A minibinder against the MmcQ-like protein of Corynebacterium

The target is the MmcQ-like protein from Corynebacterium, with the sequence MSTPLFDTARARCHDLPGAEKTFPFDGHNADIEVWKVRGKMFAMLTRGVVTLKADPHEAEMLRATHDWIQPGWHMNKRHWISVGDGVFAEGAQYLHDLVTDSYLLVAAGLPRRRRPVDPATFGRDEGG

The starting binder has the sequence GMTVREKKLEFMEKLLEIDEDQIERKAFEGLQLAIAMERAGDNDKAVAKVVTKLMNAVSDGEPVDLEEIKEMARRYIENWEKQ

Predicted structure:
Amino acid sequence: MSTPLFDTARARCHDLPGAEKTFPFDGHNADIEVWKVRGKMFAMLTRGVVTLKADPHEAEMLRATHDWIQPGWHMNKRHWISVGDGVFAEGAQYLHDLVTDSYLLVAAGLPRRRRPVDPATFGRDEGG
Amino acid sequence: GMTVREKKLEFMEKLLEIDEDQIERKAFEGLQLAIAMERAGDNDKAVAKVVTKLMNAVSDGEPVDLEEIKEMARRYIENWEKQ
Repeated sequence: MSTPLFDTARARCHDLPGAEKTFPFDGHNADIEVWKVRGKMFAMLTRGVVTLKADPHEAEMLRATHDWIQPGWHMNKRHWISVGDGVFAEGAQYLHDLVTDSYLLVAAGLPRRRRPVDPATFGRDEGG
Repeated sequence: GMTVREKKLEFMEKLLEIDEDQIERKAFEGLQLAIAMERAGDNDKAVAKVVTKLMNAVSDGEPVDLEEIKEMARRYIENWEKQ
């Protein structure tokens, strides 16, 4: 599955420390692509959308603000959003940051010793 | 290949033997089935409910009641010929 949306999300997922692509069916299911950190899903690429974890208040605001953000399909609607290609109206960086945010939320739920990064400080090394 | 109707039955039959180490695999098998259902315009709410319960265990770490899943599958199978 190769679309600009998936290519952009996939490139960010690949760059995140400890992120691993997995395949639910012996590594050969092209319809569902899952990215995990320490065994916990933080991104799912399927059905033309990128499904990501979000803070419940942020998820509610994102869905209210953007019609290309919907509740995660067959997922906990308070914690998961599905992002469509309309995100490019905000720019590729917006999607990049949403992927990063999902990764950090999931990493923060890991035991401290298993976290690949410090979720409180990751992404601040450039002063940006 | 199998029809979407037949795939739904096969999915439910396999759930009769689900155990803890199969939850993630069955959740994604169910999601793949849900994709096929969507493409065919099949809105089977019983299958959707089972898939969502399994996916919540994977996505949020929520406990899943395996006996409840098996009972939902048994009821689906019992009613299959009426559909």

Every structure and outcome here comes from computation, and no affinity has been measured.

The first mutant of the binder is Arg25Trp/Gln32Lys/Met55Trp. Arg25 forms a salt bridge with target Asp26, Gln32 grazes the target loop around Phe25 and Ile32, and Met55 brushes target Met41, His74 and Met75. Against the starting design, which is the incumbent until something surpasses it, the mutant is predicted to be far worse. Lys32 rests on target Phe25 and Trp55 on target Met41 and Met75, but Trp25 only skims target Pro24. The lost salt bridge or the added bulk could be responsible.

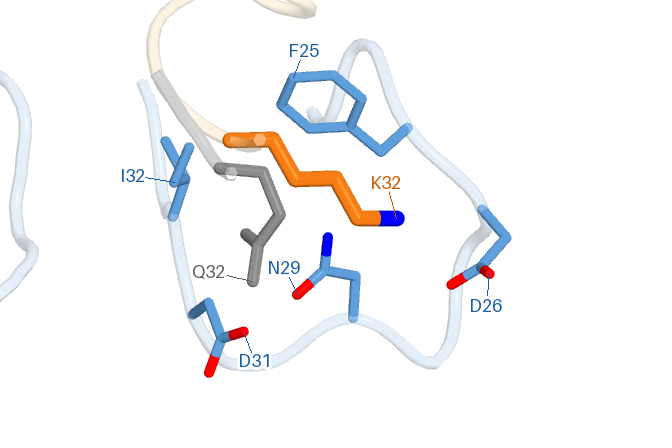
Gln32Lys beside target Phe25, Asp26, Asn29, Asp31 and Ile32, with the old side chain gray, the new one orange and the target's residues blue. In every panel, a dashed line is a polar contact in that particular model; a bond that most other predictions lack is treated as absent in the text.

Lys26Tyr replaces a binder residue that has no lasting contact with the target. Predicted binding stays about where it was, and the starting design is retained. The tyrosine also stays clear of the target, which probably explains the indifference.

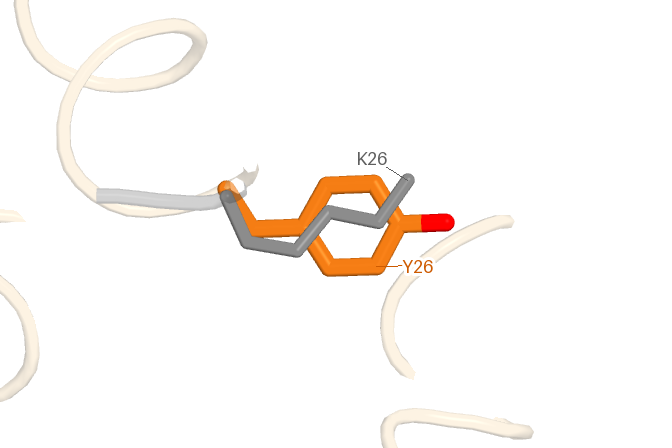
Lys26Tyr, with no target residue near enough to be drawn.

Leu31Lys/Ile69Val alters a leucine nestled among target Ile32, Met44, Trp73 and His74, and an isoleucine away from the interface. The pair is expected to render the binder far less potent than the incumbent. Lys31 still lies against target Ile32 and Met44 and hydrogen-bonds to the backbone of Trp73, but no longer rests on the Trp73 and His74 side chains. Placing a charge in this nonpolar patch is the likely cost, although Val69 could affect the binder's own fold.

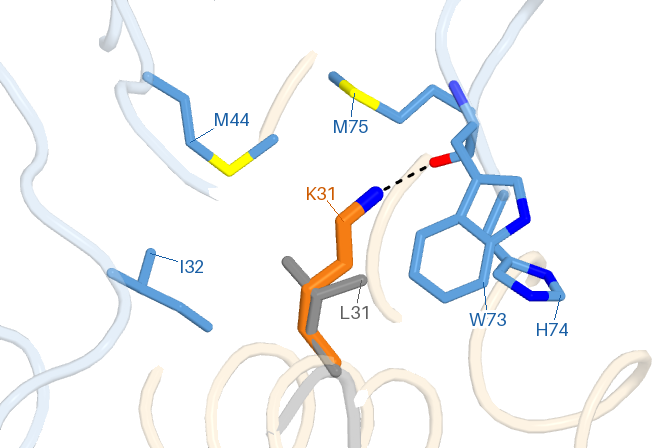
Leu31Lys among target Ile32, Met44, Trp73, His74 and Met75.

Gln32Gly removes the binder side chain that grazes target Phe25, Asn29, Asp31 and Ile32. The prediction is better than for the incumbent, and this mutant takes its place. Gly32 makes only glancing contact with target Ile32. Since glycine is usually unfavorable in a helix, the gain suggests that a long side chain here obstructs the target loop.

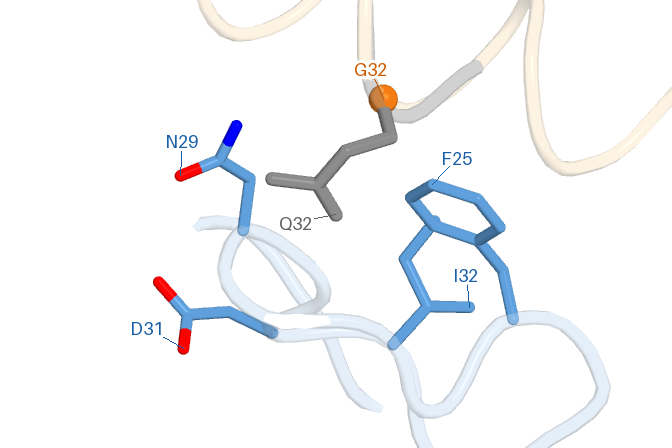
Gln32Gly beside target Phe25, Asn29, Asp31 and Ile32.

Asn56Ser shortens a binder residue that hydrogen-bonds to the backbone of target Asn76. Computed binding is essentially unmoved, and Asn56 stays. The serine only brushes target Asn76, while binder Ile35 picks up target Thr46. The hydrogen bond seems to be worth little, perhaps because water can substitute for it.

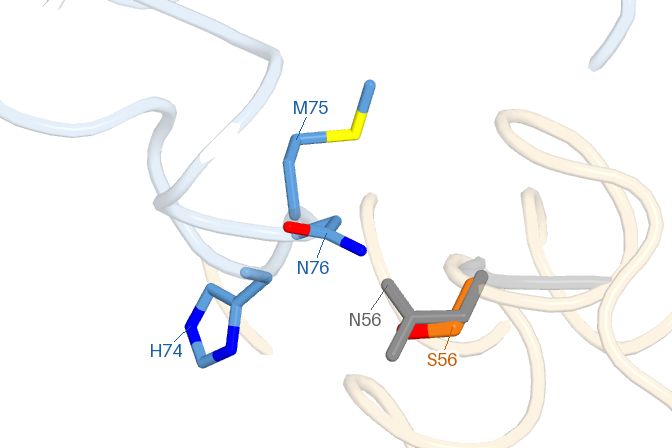
Asn56Ser near target His74, Met75 and Asn76.

Lys7Met/Lys26Tyr changes two lysines, neither regularly touching the target. It is predicted to make the binder more potent, and it becomes the incumbent. Met7, in the first helix, lies against target His28, while Tyr26 remains uninvolved. Binder Ile35 gains target Ala30 and binder Arg39 bonds to the backbone of target His28, though binder Met55 and Ser59 slip off target Met75. Because Lys26Tyr alone was neutral earlier, the methionine probably supplies the gain by giving the histidine ring a nonpolar neighbor.

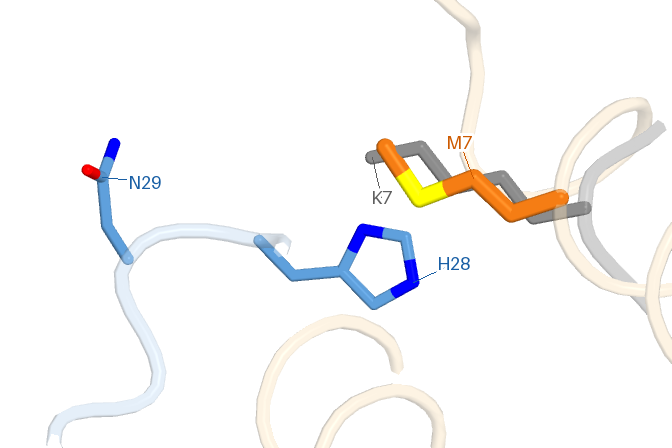
Lys7Met beside target His28 and Asn29.

Gly32Gln/Ser59Tyr restores the glutamine where glycine skims the target loop, and enlarges a serine resting on target Trp80. Set against the incumbent, it is modelled as far worse. Gln32 meets target Phe25 and Ile32 and hydrogen-bonds to Asn29, while Tyr59 reaches target Met41 and bonds to Lys36. However, binder Met7, Phe28 and Ile35 lose target His28, Met41 and Ala30, respectively. Either larger side chain may shift the binder, so that new contacts come at the expense of established ones.

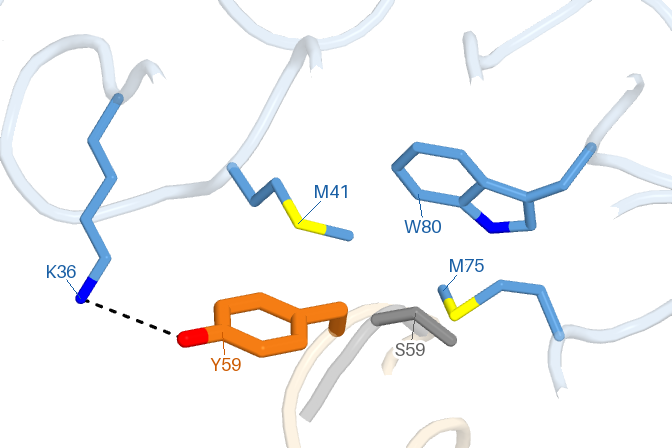
Ser59Tyr among target Lys36, Met41, Met75 and Trp80.

In Thr52Tyr/Ser59Val/Lys82Asn, the original threonine touches and hydrogen-bonds to target His74, the serine rests on target Trp80, and the lysine is outside the interface. Predicted binding rises, and all three mutations pass into the new incumbent. Tyr52 covers target His74 and Met75, Val59 fits among target Met41, Met75 and Trp80, and binder Asp60 gains a hydrogen bond to target His79. Asn82 makes no contact. Fuller coverage of this nonpolar surface is a plausible cause, though no mutation can be credited individually.

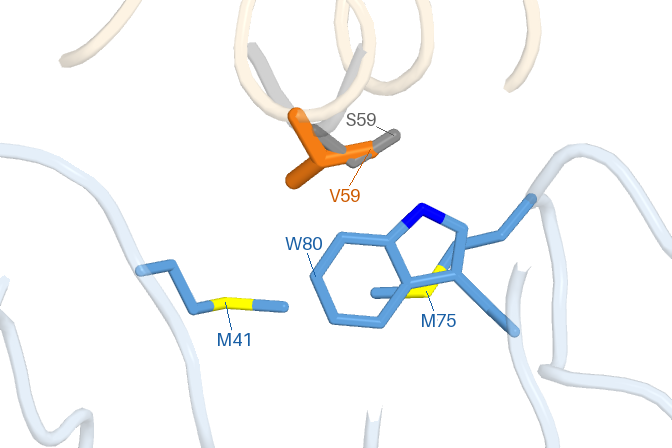
Ser59Val among target Met41, Met75 and Trp80.

Glu24Asp/Leu33Glu/Ile35Val involves a glutamate paired with target Lys36, a leucine grazing target His28, and an isoleucine set among target Ala30, Ile32, Arg47 and Trp73. The mutant is expected to bind far less well than the incumbent. Asp24 keeps the salt bridge, but Glu33 leaves the target and Val35 no longer reaches target Ala30. Binder Ala36 and Arg39 also lose target His28. The shorter residue at 35 may leave that loop poorly supported.

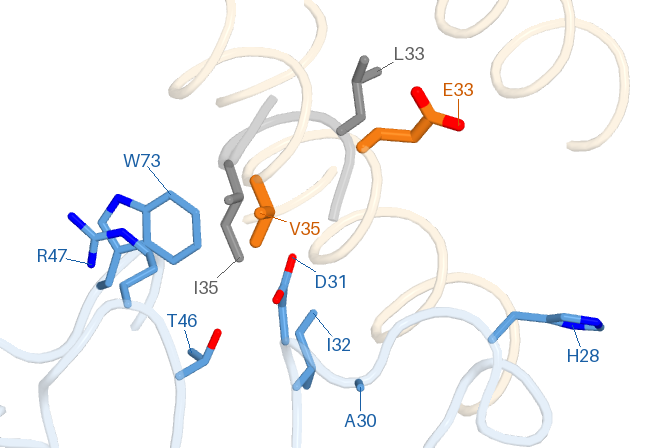
Ile35Val and Leu33Glu with target His28, Ala30, Ile32, Arg47 and Trp73.

Tyr52Gln/Asp60Thr replaces the ring over target His74 and Met75 and the aspartate that hydrogen-bonds to target His79 and Trp80. The computed result is worse than the incumbent's. Gln52 moves to target Asn76, Thr60 to target Lys77, and binder Val59 loses target Met41. Giving up either the aromatic cover or the hydrogen bonds could account for the decline.

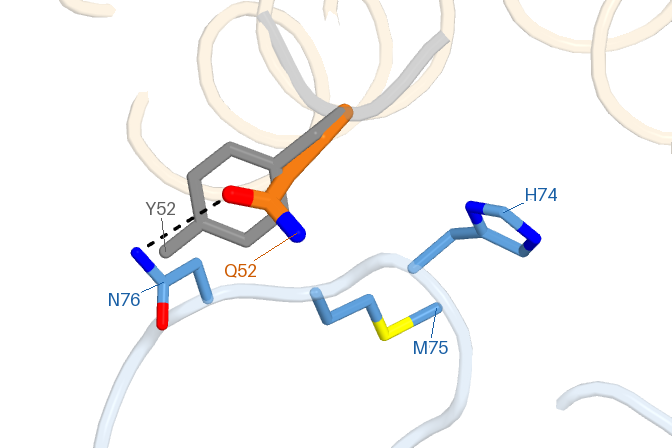
Tyr52Gln near target His74, Met75 and Asn76.

Ile35Thr/Tyr52Phe/Met55Trp changes the isoleucine between target Ile32 and Trp73, the tyrosine on target His74 and Met75, and a methionine also touching target Met75. Predicted binding falls steeply. The mutant cannot be placed on the target reliably, so its contacts are unknown. A small polar residue at 35 and crowding at 55 are both plausible causes.

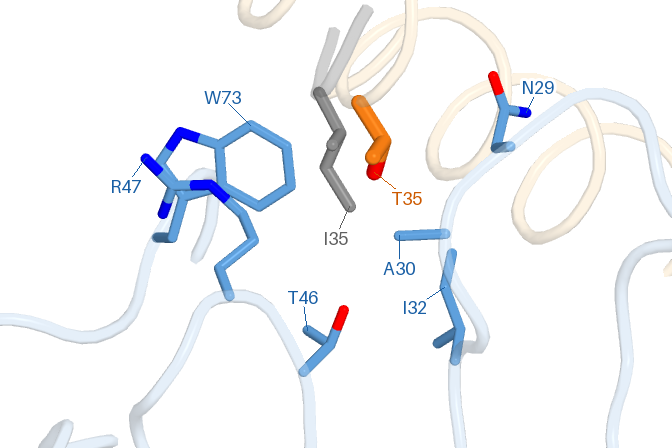
Ile35Thr with target Ala30, Ile32, Thr46, Arg47 and Trp73.

Phe28Ala removes a binder ring lodged against target Pro24, Val34 and Met41. It is predicted to leave the binder far less potent than the incumbent. Ala28 touches target Pro24 and Phe25 but cannot reach Val34 or Met41. Binder Met7 and Ala36 also lose target His28, and binder Ile35 loses target Ala30. This single mutation suggests that the ring both fills a nonpolar hollow and seats the whole second helix.

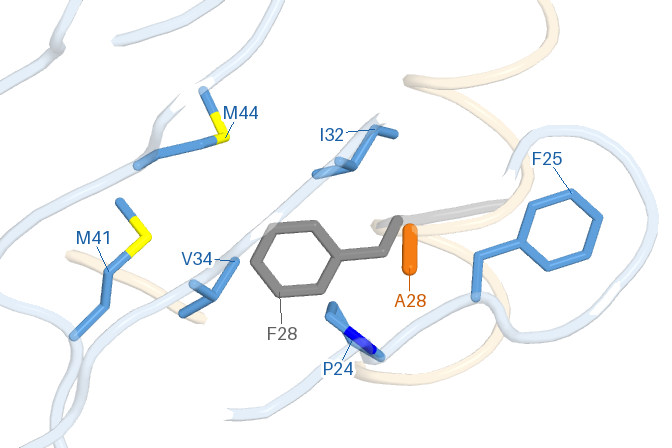
Phe28Ala among target Pro24, Phe25, Val34 and Met41.

Ala48Phe/Asp60Pro enlarges an alanine at the edge of target His74 and replaces the aspartate bonded to target His79 and Trp80. In the models it is far inferior to the incumbent. Phe48 lies against target His74, but binder Ala34 loses that residue, and Pro60 disengages from the target. Proline cannot make the aspartate's hydrogen bonds and may distort the end of the third helix, while the phenylalanine may crowd the histidine.

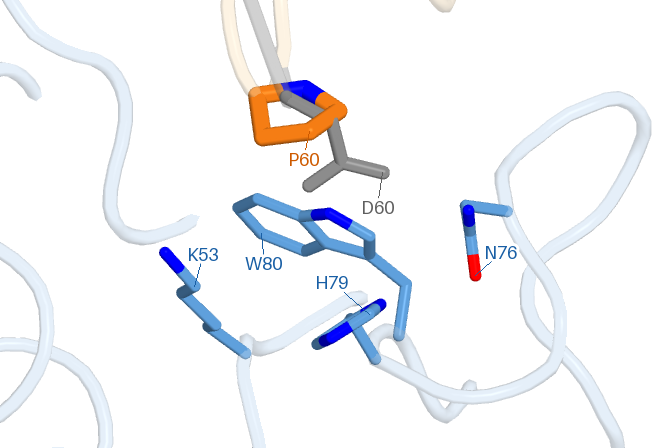
Asp60Pro near target Lys53, Asn76, His79 and Trp80.

Phe28Met/Ile35Met puts flexible chains in place of the ring on target Pro24, Val34 and Met41 and the isoleucine spanning target Ala30 to Trp73. Modelled binding drops sharply. Met28 retains only target Pro24, Met35 misses target Ala30, and binder Ala36 and Arg39 release the target loop at His28 and Asn29. Nonpolar character alone appears insufficient, and shape probably matters at one or both positions.

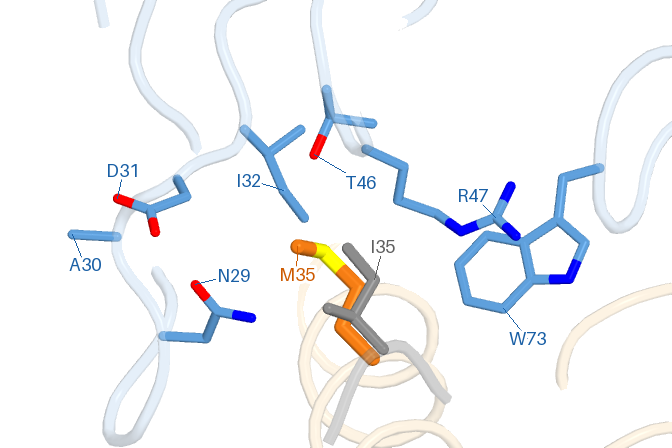
Ile35Met with target Ala30, Ile32, Arg47 and Trp73.

Phe28Val/Asp60Leu changes the same ring, along with the aspartate's link to target His79 and Trp80. A far less potent binder is predicted, and no dependable bound arrangement emerges. Valine is presumably too short to fill the ring's space, as alanine was, and leucine has no side-chain group for hydrogen bonding.

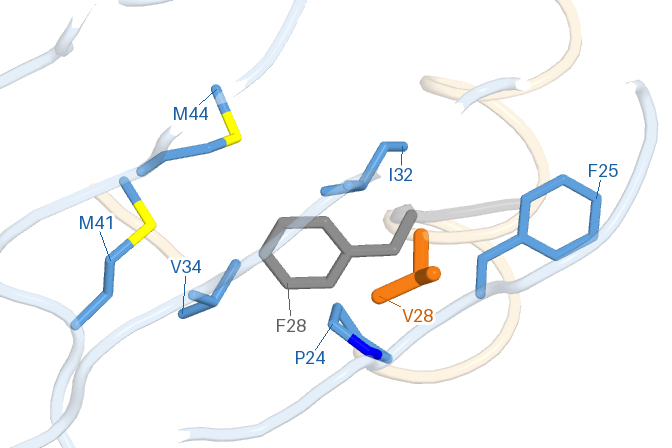
Phe28Val, laid onto the earlier design's pose, with target Pro24, Phe25, Val34 and Met41.

Glu24Asp/Glu38Gln/Arg39Lys makes conservative changes to polar binder residues. Glu24 pairs with target Lys36, Glu38 pairs with target Arg47 and leans on Trp73, and Arg39 bonds to the backbone of target His28 and Asn29. The prediction is far worse than for the incumbent. Asp24 preserves its salt bridge, but Gln38 offers target Arg47 only a neutral hydrogen bond, Lys39 merely brushes target Asn29, and binder Ala36 loses target His28. The charge at 38, the guanidinium group at 39 or the reach at 24 may each matter.

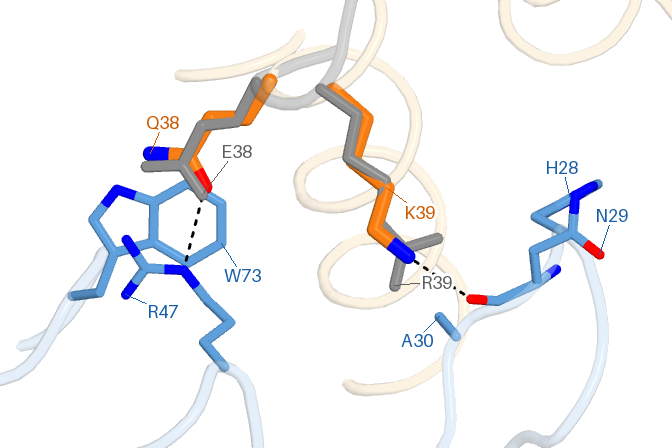
Glu38Gln and Arg39Lys with target His28, Asn29, Arg47 and Trp73.

Leu33Asp/Val59Leu alters the leucine grazing target His28 and the valine among target Met41, Met75 and Trp80. Expected binding holds roughly level, so the incumbent stays. Leu59 keeps the valine's partners and Asp33 remains peripheral, suggesting that both positions have some latitude. Binder Ala36 and Arg39 lose target His28 and binder Asp60 loses its bond to target His79, so those contacts alone are unlikely to explain the large declines in other mutants.

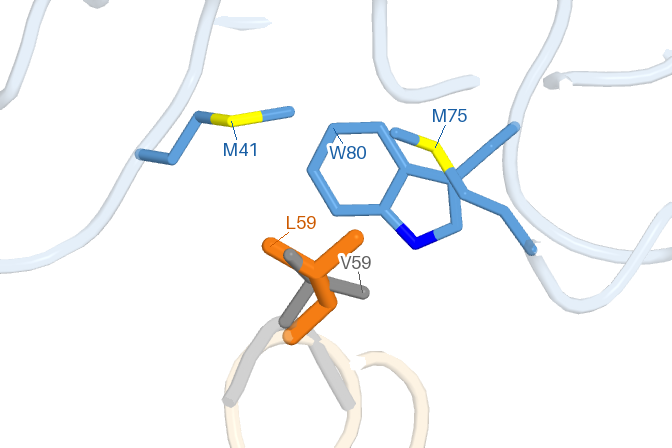
Val59Leu among target Met41, Met75 and Trp80.

Met7Asp/Leu33His/Ala48Leu changes the methionine resting on target His28, the leucine at its edge, and the alanine beside target His74. The mutant is computed to be far less potent than the incumbent. Asp7 and His33 both touch target His28, and Leu48 meets target His74, which binder Ala34 and Val51 now lose. Binder Asp60 trades target His79 for Asn76. As with Phe48, bulk at 48 may displace existing packing, though the new charge at 7 could also contribute.

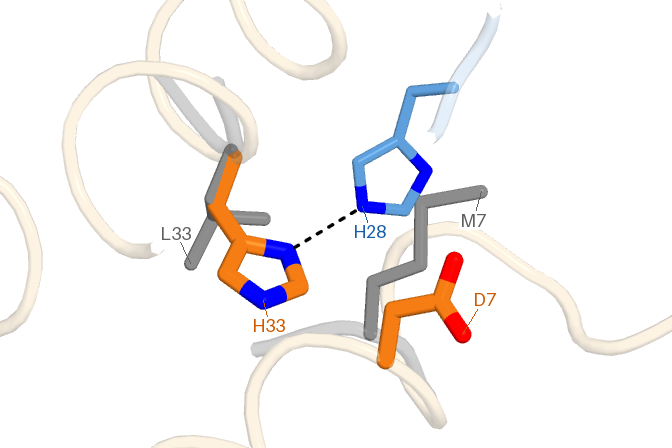
Met7Asp and Leu33His beside target His28.

Leu33Phe/Ile35Ala enlarges the leucine near target His28 and trims the isoleucine among target Ala30, Ile32, Arg47 and Trp73. Compared with the incumbent, its predicted binding is far worse. Phe33 finds no regular partner, Ala35 keeps only target Trp73, and binder Ala36 and Arg39 release the target loop at His28 and Asn29. The space vacated at 35 is the likelier cause.

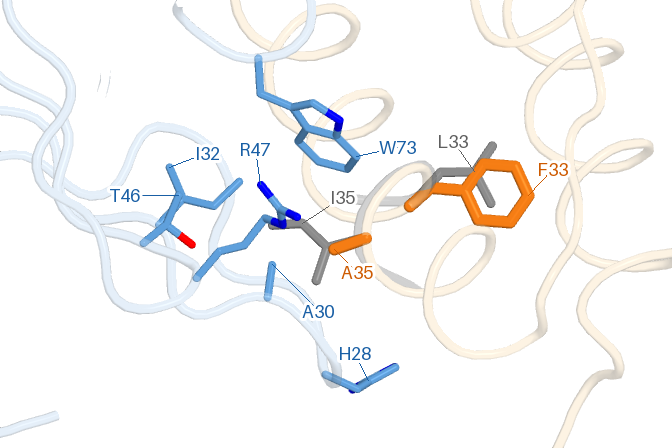
Ile35Ala and Leu33Phe with target His28, Ala30, Ile32, Arg47 and Trp73.

The best design overall carries Lys7Met/Lys26Tyr/Gln32Gly/Thr52Tyr/Ser59Val/Lys82Asn. It is predicted to be far better than the start, and its modelled interface is a confident one. Its sequence is GMTVREMKLEFMEKLLEIDEDQIERYAFEGLGLAIAMERAGDNDKAVAKVVYKLMNAVVDGEPVDLEEIKEMARRYIENWENQ

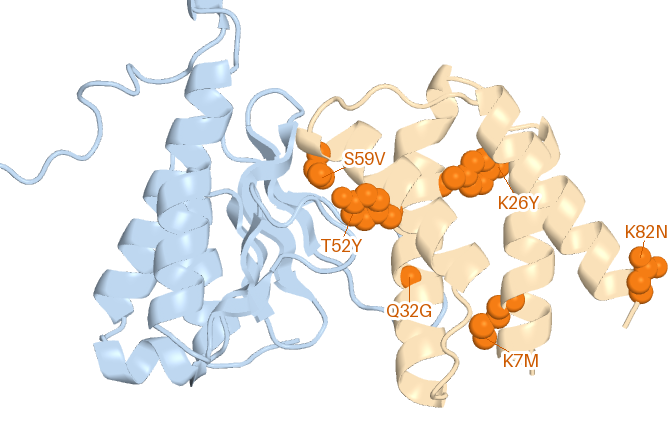
The final complex, with the target pale blue, the binder pale orange and the side chains that differ from the start as orange spheres.

Against this target, the predictions favor a closely fitted nonpolar face on the binder's second helix. Phe28 supplies a ring for target Pro24, Val34 and Met41, Leu31 an uncharged chain for target Ile32, Met44, Trp73 and His74, and Ile35 a branched one reaching from target Ala30 to Trp73. The evidence is firmest for Phe28, since the other two were changed only in combination. Glycine is favored at 32, and methionine at 7 beside target His28. On the third helix, the favored pattern is an aromatic residue at 52 over target His74 and Met75, and valine or leucine at 59 against target Met41, Met75 and Trp80.

Around this core, the predictions favor keeping binder Glu24 and Glu38 opposite target Lys36 and Arg47, binder Arg39 on the backbone of target His28 and Asn29, and binder Asp60 beside target His79 and Trp80. Binder positions 26, 33 and 56 appear more forgiving. The changes to avoid are shrinking 28 or 35, placing a charge at 31, and putting proline at 60. Long or bulky residues at 32, 48 and 55, and tyrosine at 59, also appear only in poorer designs, even where they add contacts.